# Shaping an antibody Fv against a DUF3081 family protein

The site on this DUF3081 family protein from Neptunomonas posed a problem of mixed chemistry. A helix, several strands and their loops set leucine and phenylalanine side chains beside glutamines, a lysine and exposed backbone groups. A binder had to cover the nonpolar surface without leaving polar atoms buried and unpaired. All structures and effects on binding described here are presumably reasonable guesses from a computational model, and none was measured.

Target sequence, possibly one domain of the protein: MDHKLDIQTALQAFFKITQHGEKIGDDYVLDGIRANSSIDGYTVTLKDNNVEVSIFFHNKYSVETSSRGHFNQFLDTLSLINKKDYE

Starting antibody Fv: VH: EVQLVQSGAEVKKPGESLKISCKGSGYTFTDYAIGWVRQMPGKGLEWMGVIIPRFDYIRYSPSFQGQVTISADKSISTAYLQWSSLKASDTAMYYCARGNLFELLENLFAKLEVWGKGTTVTVSS VL: QSVLTQPPSASGTPGQRVTISCSGSSSNDIGDYVYWYQQLPGTAPKLFIYRNNERPSGVPDRFSGSKSGTSASLAISGLRSEDEADYYCAAYDSSLNAAVFGTGTKVTVL

In silico complex, binder last:
């Protein structure tokens, strides 16, 4: 499946989730999105129950999703996180 | 050959303005954060704040909020530290250092992997 | 407010083990991770330990770190004259939404 990701949107959401989210184990969670990074700091991961996105150095990424609909919902959630003002 | 190249030493009088620079080279500037660290003569390191140029995000340590301005120009891969009116107590070495944007917040601010050589600022009457 | 406290100095002879403590206050919101920096005289700091106990490439394995609760430690095994430097811990303080450095420890090789 051809799954296009706006890396700028995803990284901005990642930053907001790590800034405002609840830490649960090694993850940060905000608005149903889990975020973490690799120990070496070259891979970030964003996921919900249906979708997992990994972003690598040099603007590479991978998307694992159960459906296009779940991926579109995931992207909408990231966009909402980016627009929301957190305290 | 990743480098942070800082502007040269400055000798100023109290009340003068100053803007010092930190140019990143050998890497993609917008993939990283730039932190600023002060070291007063004979003293320890003090975290001043951070800029994330990709998001136009700036965070100051509470001790430095309102005392300095941090900025960046993405088109020339340069971060800046700026005073509108210097005080003698601003006499210090100022380092810029690079944090990795792909990090959890704890790493992003505190894990400073690449450092400039510093800019000495001397403020005296 | 919140400070990472280190002893002002530590010393040893070549070959000895030196440890440096780094302590947050009991009310401090230090995150899970402590970082260590070496600053040789007249030079910029260099990252020696990240995420409590990880070493960047190029840092000798005689440097090791640990953390327990709000307290962290840097150990230098097999002390050498080139280890004479200032050492700083650092951490993210969530109550400040900022990084903080420790007070610094001057290591002297006798």
């Amino acid at each position: 499946m051809d799954h296009k990701l706006d890396i700028q949107t995803a990284l901005q959401a990642f930053f907001k989730i790590t800034q405002h989210g609840e830490k649960i184990g090694d993850d940060y969670v905000l608005d149903g999105i889990r975020a973490n990074s690799s120990i070496d700091g070259y891979t970030v991961t964003l996921k919900d129950n249906n979708v997992e996105v990994s972003i690598f150095f040099h603007n590479k990424y991978s998307v694992e999703t159960s459906s296009r609909g779940h991926f579109n919902q995931f992207l909408d959630t990231l966009s909402l996180i980016n627009k929301k003002d957190y305290e | 050959e990743v480098q942070l190249v800082q502007s040269g030493a400055e000798v100023k009088k109290p009340g003068e303005s100053l803007k010092i620079s930190c140019k990143g080279s050998g890497y993609t500037f917008t993939d990283y954060a730039i932190g600023w660290v002060r070291q007063m003569p004979g003293k320890g390191l003090e975290w001043m704040g951070v800029i994330i140029p990709r998001f136009d995000y700036i965070r100051y340590s509470p001790s430095f909020q309102g005392q300095v301005t941090i900025s960046a120009d993405k088109s020339i891969s340069t971060a800046y530290l700026q005073w509108s009116s210097l005080k003698a107590s601003d006499t210090a070495m100022y380092y810029c250092a690079r944090g990795n944007l792909f990090e959890l917040l704890e790493n992003l601010f505190a894990k400073l992997e690449v450092w400039g050589k510093g800019t000495t600022v001397t403020v005296s009457s | 407010q919140s400070v990472l406290t280190q002893p002002p100095s530590a010393s040893g002879t070549p070959g000895q083990r030196v440890t440096i403590s780094c302590s947050g206050s009991s009310s401090n919101d230090i995150g899970d991770y402590v970082y260590w920096y070496q600053q040789l005289p007249g030079t910029a700091p260099k990252l020696f330990i990240y995420r409590n106990n990880e070493r960047p490439s190029g840092v000798p394995d005689r440097f090791s770190g640990s953390k327990s609760g709000t307290s962290a430690s840097l150990a230098i095994s097999g002390l050498r004259s080139e280890d004479e430097a200032d050492y700083y811990c650092a951490a993210y303080d969530s109550s400040l939404n900022a990084a903080v450095f420790g007070t610094g420890t001057k290591v002297t090789v006798l």

Binder residues are marked HC (heavy chain) or LC (light chain), and unmarked residues are the target's. Numbering runs sequentially along each chain, following no antibody convention. At the start, CDR-H2 lay against the helix around L11 and F15, CDR-H3 reached across to the strands, and HC E106 and LC D32 formed salt bridges with K23. Each round altered the best design so far, called the reference, and was compared with it.

1. HC L101I changed a CDR-H3 leucine that only grazed F14. Per the model, binding moved upward, and this variant became the reference. The isoleucine brushed both L11 and F14, too lightly for the contacts to explain the gain. Its branching near the backbone may have helped steady the loop.

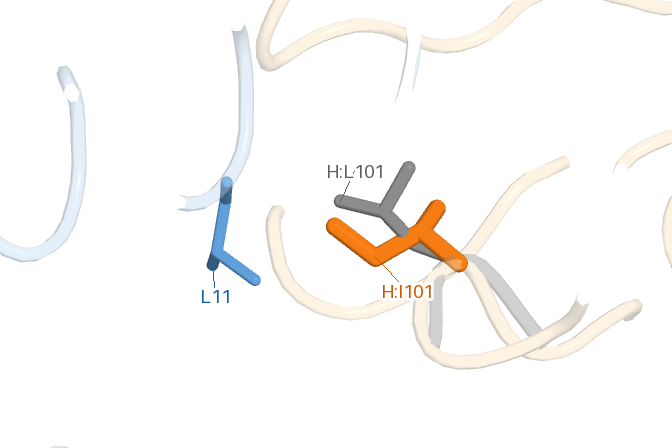
HC L101I beside target L11, with the old side chain in gray, the new one in orange and target residues in blue. Each close-up shows one of several predicted models, with close polar atoms joined by dashes; the text counts only contacts that most of the models share.

2. HC K111R replaced a CDR-H3 lysine in faint contact with I39, D40 and G41. Predicted binding held steady, so the reference stayed. The arginine hydrogen-bonded to the backbone of I39 and D40, while a backbone hydrogen bond between HC R54 and Q8 disappeared. The changes may have cancelled, or the new bonds may have merely replaced bonds to water.

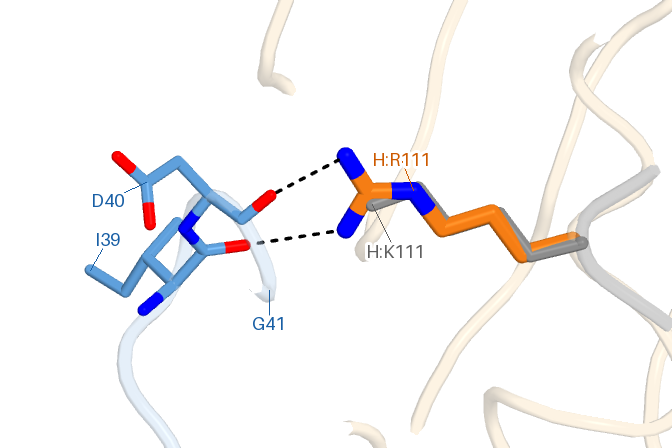
HC K111R with target I39, D40 and G41.

3. HC R54V removed a CDR-H2 arginine that hydrogen-bonded to Q8 and lay against Q8 and L11. The variant's predicted affinity sank below that of the reference, and it was dropped. Valine touched only Q8 and made no hydrogen bonds, and LC E54 also lost contact with I39. Valine was probably too short to reach L11 and offered nothing in exchange for the polar contacts.

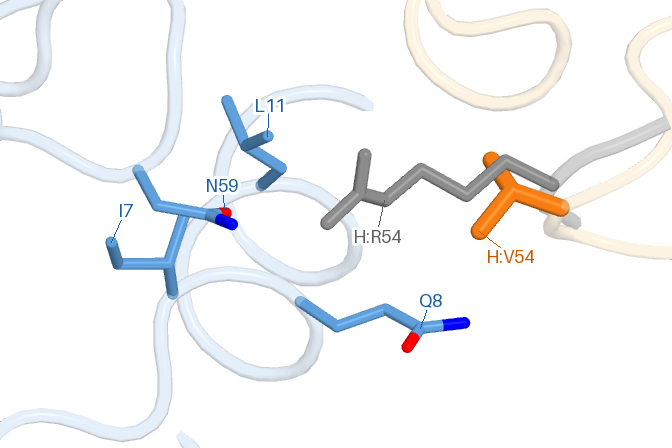
HC R54V with target I7, Q8, L11 and N59.

4. HC F55M + HC N100H + HC F102A altered two loops. HC F55 had covered L11, Q12 and F15; HC N100 had touched F57 and hydrogen-bonded to the G41 backbone; and HC F102 had nestled among L11, V44, I55, F56 and F57. The modelled grip was far looser than before, and the variant was discarded. No reliable bound structure emerged. Removing both aromatic rings plausibly cost much nonpolar contact, although no single substitution could be blamed.

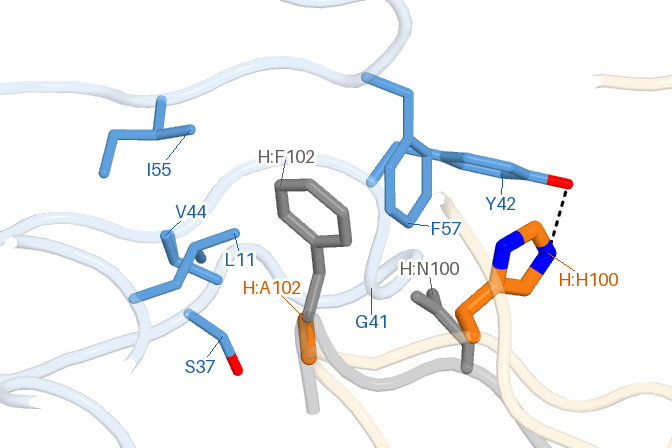
HC F102A and HC N100H with target L11, G41, V44, I55 and F57.

5. HC F102Y added a hydroxyl to the ring in that hydrophobic pocket. The predicted grip neither tightened nor loosened, and phenylalanine was kept. Tyrosine retained L11, V44 and F57, gave up I55 and F56, and showed a backbone hydrogen bond with S37. The pocket apparently accepted a ring of similar size without rewarding the added polarity.

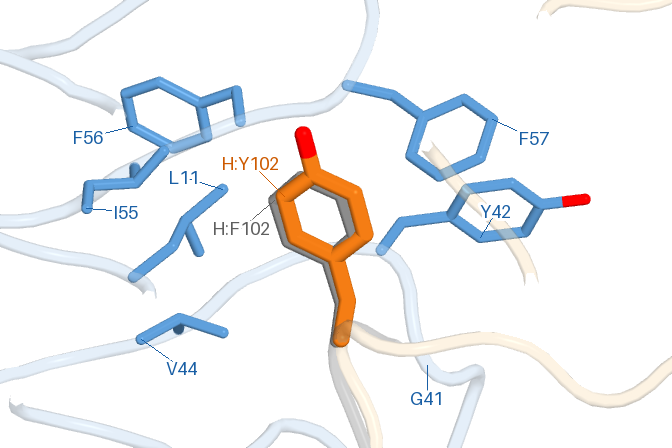
HC F102Y with target L11, V44, I55, F56 and F57.

6. HC L104P replaced a CDR-H3 leucine resting against F14, Y28 and N36. In the model, the variant bound more strongly than the reference and took its place. Proline met T18, Y28 and S37. Nearby, HC F102 gained contact with Y42 and HC L105 formed a backbone hydrogen bond with T18, although LC R51 lost its bond to the S38 backbone. Proline restricts backbone rotation, so it may have held the loop in a shape that seated its neighbours better.

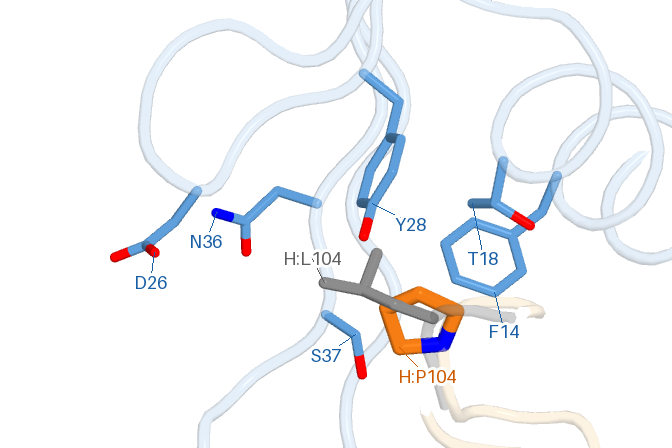
HC L104P with target F14, T18, Y28, N36 and S37.

7. HC F102W enlarged the ring that now contacted L11, Y42, T43, V44, I55, F56 and F57, at a position with a backbone hydrogen bond to S37. Computed binding moved downward, and the reference stood. Tryptophan kept only L11 and V44, and the hydrogen bond vanished. The indole was probably too bulky to settle where phenylalanine and tyrosine had fitted.

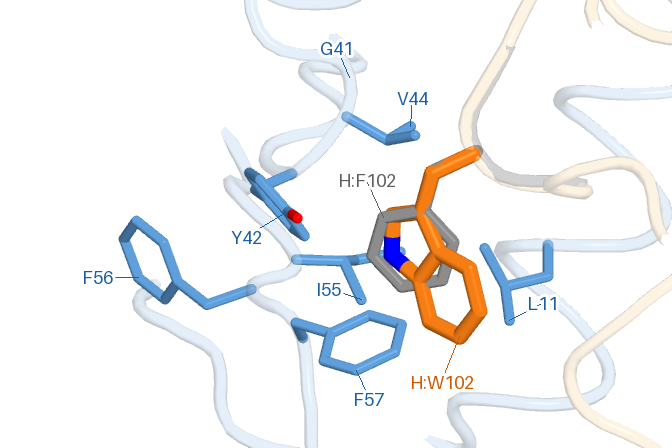
HC F102W with target L11, Y42, V44, I55, F56 and F57.

8. LC E54K reversed the charge of a CDR-L2 glutamate that leaned on I39. Predicted binding deteriorated, and the substitution was rejected. Lysine found no lasting contact with the target. Its positive charge may have been unwelcome near LC R51 in the same loop, but the contacts did not establish a cause.

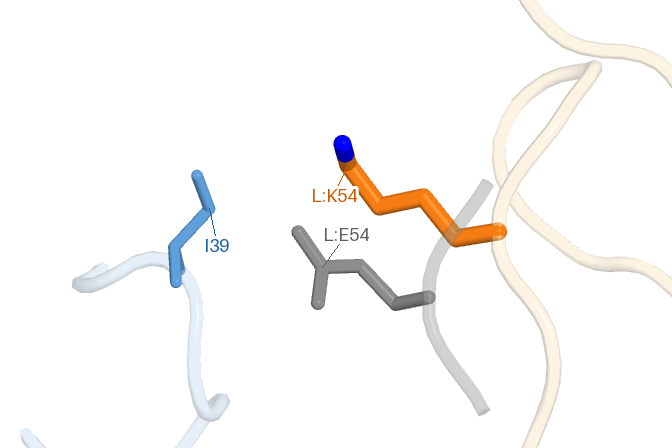
LC E54K with target I39.

9. HC F55V + HC P104V + LC Y33R replaced the ring over L11, Q12 and F15, the proline against T18, Y28 and S37, and a CDR-L1 tyrosine hydrogen-bonded to D26. Predicted affinity fell far below that of the reference, which was retained. HC V55 kept the same partners, HC V104 met T18, Y28 and N36 with a backbone hydrogen bond to S37, and LC R33 held no steady contact. Elsewhere, HC R54 lost its side-chain hold on Q8, and HC Y57 traded F15 for a hydrogen bond to Q19. Poorer coverage of the helix and a freer CDR-H3 could both have contributed.

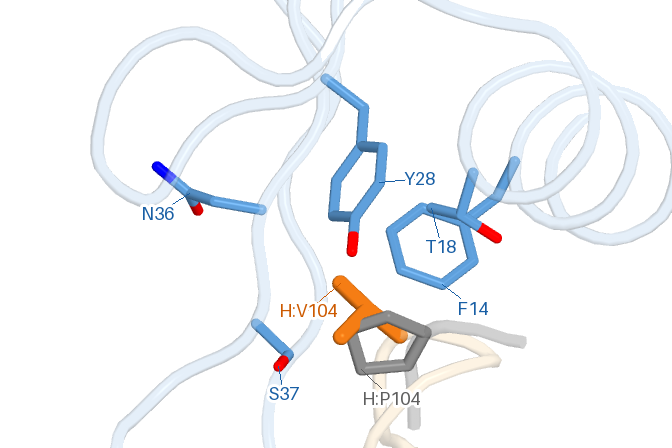
HC P104V with target F14, T18, Y28, N36 and S37.

10. HC F55R, made alone, put a charged side chain in place of the ring covering L11, Q12 and F15. The computed grip was much looser than before, and phenylalanine stayed. The model could not place the variant on the target with confidence. Arginine is costly to strip of water, and this largely nonpolar patch, with K16 nearby, probably offered little compensation.

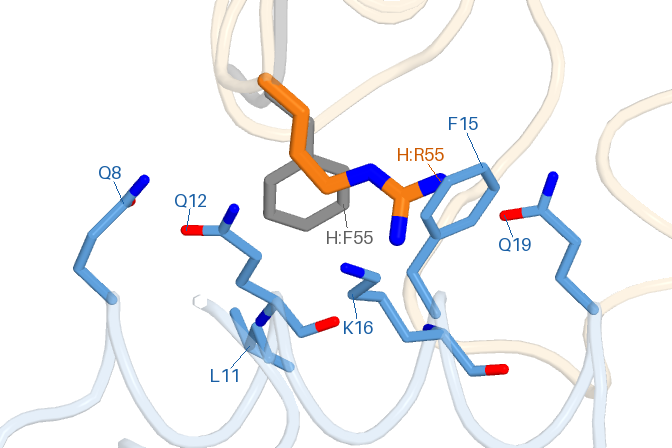
HC F55R, superimposed on the reference pose, with target L11, Q12, F15 and K16.

11. LC E54V exchanged the glutamate beside I39 for a small nonpolar residue. The modelled grip was essentially unchanged, as was the reference. Valine only skimmed I39. Neither the negative charge nor close contact therefore seemed necessary, suggesting that the loss in round 8 came from something lysine introduced.

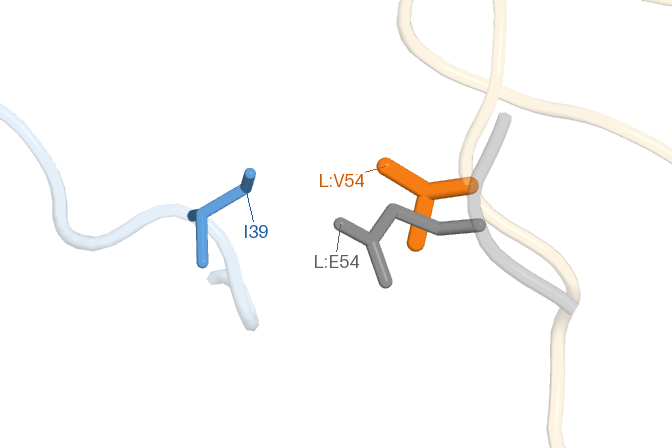
LC E54V with target I39.

12. HC Y32F + HC R54L + LC R51L changed a CDR-H1 tyrosine against F57, the arginine hydrogen-bonded to Q8, and a CDR-L2 arginine against I39. The variant was predicted to bind far more strongly and became the reference. HC F32 stayed on F57, HC L54 lay against Q8 and L11, and LC L51 had no persistent target contact. HC T28 and HC D31 gained hydrogen bonds to H58, the latter through the target's backbone, and HC D31 also touched F57. The HC F102 contact with Y42 was lost, as were hydrogen bonds from HC E106 to Y28 and LC Y33 to D26. Leucine reached L11 where valine had not, and shedding polar groups may have eased burial, but the credit belonged to the three substitutions together.

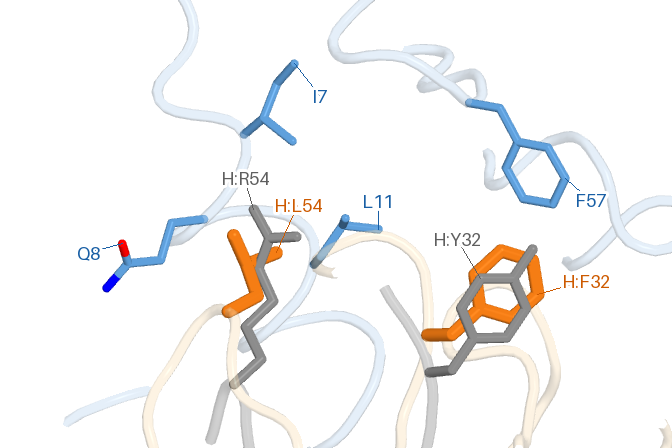
HC R54L and HC Y32F with target I7, Q8, L11 and F57.

13. HC F55E + HC E106K + LC N97K replaced the ring now covering Q8, Q12 and F15, the glutamate paired with K23, and a CDR-L3 asparagine that brushed Q19. Per the model, binding moved sharply downward, and none was kept. There was no trustworthy bound structure to inspect. A carboxylate against F15 and a lysine facing K23 were both plausible liabilities, though their effects could not be separated.

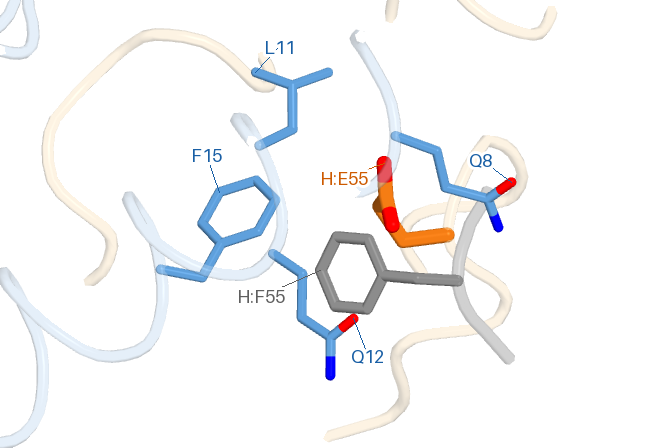
HC F55E with target Q8, L11, Q12 and F15.

14. HC P104G removed the ring that rested on T18, Y28 and S37. Predicted binding deteriorated greatly, so proline remained. Glycine made only glancing contact with F14 and T18. The loss of packing surface and the added backbone freedom probably both mattered, consistent with proline's earlier advantage over leucine.

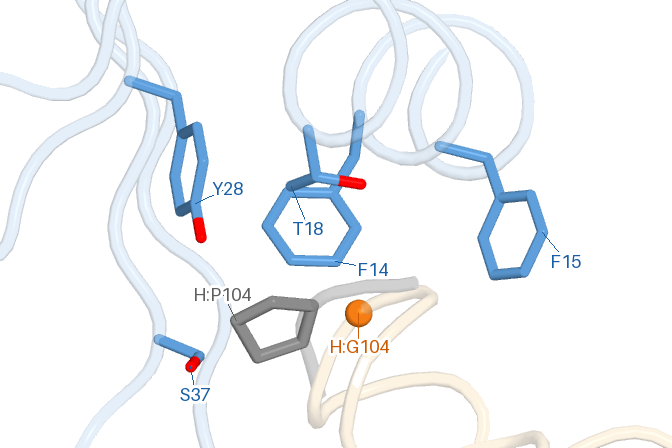
HC P104G with target F14, T18, Y28 and S37.

15. LC Y33Q replaced a tyrosine that by now only grazed K23. Predicted affinity stayed level with the reference, which was kept. Glutamine made no stable contact with the target. With the D26 hydrogen bond already gone, this position apparently had little to lose.

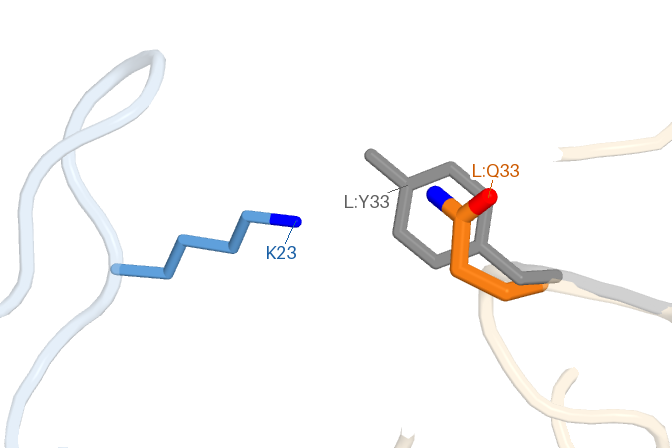
LC Y33Q with target K23.

16. HC F55L substituted an aliphatic side chain for the ring over Q8, Q12 and F15. The modelled grip was far looser than before, and the variant was set aside. Leucine touched all those residues and L11 too, and some contacts appeared elsewhere. However, HC L54 lost L11, HC Y57 lost F15 and HC N100 lost F57. Hydrophobicity alone seemed insufficient: the flat ring may have both fitted F15 and positioned its neighbours.

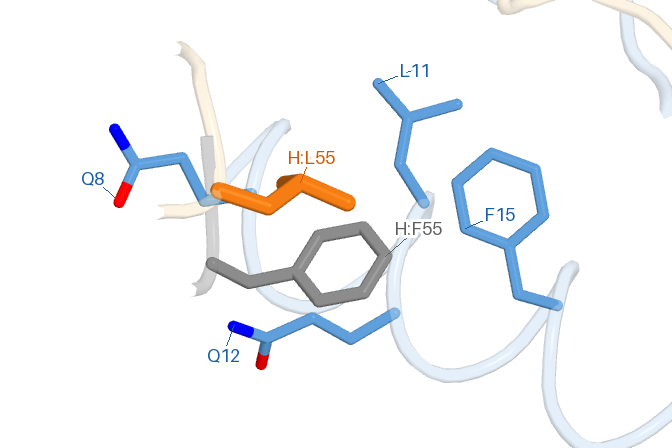
HC F55L with target Q8, L11, Q12 and F15.

17. HC L54T + HC F102L + LC N97D changed the leucine against Q8 and L11, the phenylalanine in the hydrophobic pocket, and the asparagine at the edge of Q19. The predicted grip loosened greatly, and the reference stood. HC T54 touched Q8 and made a backbone hydrogen bond with it but, like valine, missed L11. HC L102 gained Y42 while losing T43 and I55, and LC D97 still only brushed Q19. The smaller HC side chains were the likelier causes, though neither was tested alone.

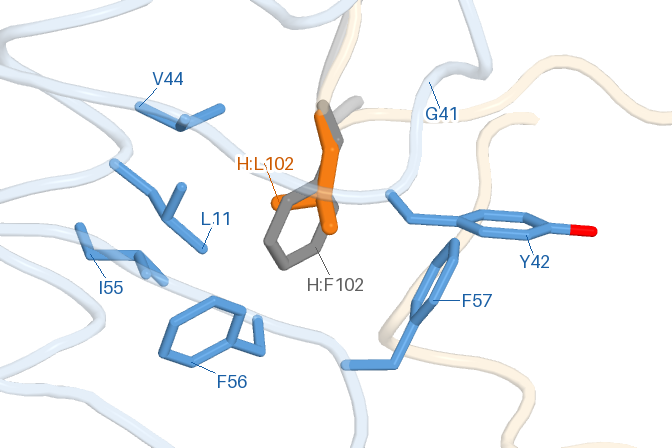
HC F102L with target L11, Y42, V44, I55, F56 and F57.

The best design overall was the reference from round 12, carrying HC Y32F + HC R54L + HC L101I + HC L104P + LC R51L. It was predicted to bind far better than the starting Fv, with a confidently modelled interface.

Final design: VH: EVQLVQSGAEVKKPGESLKISCKGSGYTFTDFAIGWVRQMPGKGLEWMGVIIPLFDYIRYSPSFQGQVTISADKSISTAYLQWSSLKASDTAMYYCARGNIFEPLENLFAKLEVWGKGTTVTVSS VL: QSVLTQPPSASGTPGQRVTISCSGSSSNDIGDYVYWYQQLPGTAPKLFIYLNNERPSGVPDRFSGSKSGTSASLAISGLRSEDEADYYCAAYDSSLNAAVFGTGTKVTVL

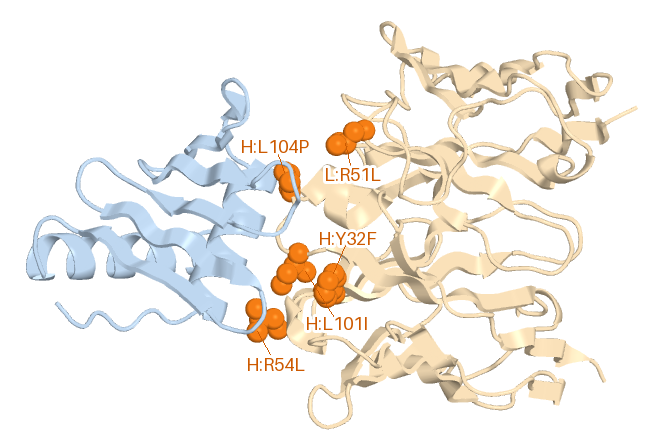
The whole final complex, with the target in pale blue, the binder in pale orange and side chains that differ from the start as orange spheres.

For this target, the predictions favored an interface built on two heavy-chain aromatic rings. HC 55 needed phenylalanine against Q8, Q12 and F15, a patch also covered by HC I52, HC Y57, HC L105, HC L108 and HC F109. HC 102 suited phenylalanine or tyrosine in the pocket around L11, V44 and F57. Around these, the model preferred proline at HC 104, isoleucine at HC 101, and a side chain at HC 54 long enough to reach L11. HC L54, HC F32 and LC L51 were supported only as a set. The salt bridges from HC E106 and LC D32 to K23 remained in the best design, although neither was tested alone.

The predictions argued against a charged or aliphatic residue at HC 55, tryptophan at HC 102, glycine at HC 104, short side chains at HC 54 and lysine at LC 54. HC K111R, LC E54V and LC Y33Q made little difference. Well-fitted nonpolar surfaces and a restrained CDR-H3 appeared to do more for predicted binding than extra hydrogen bonds at the rim.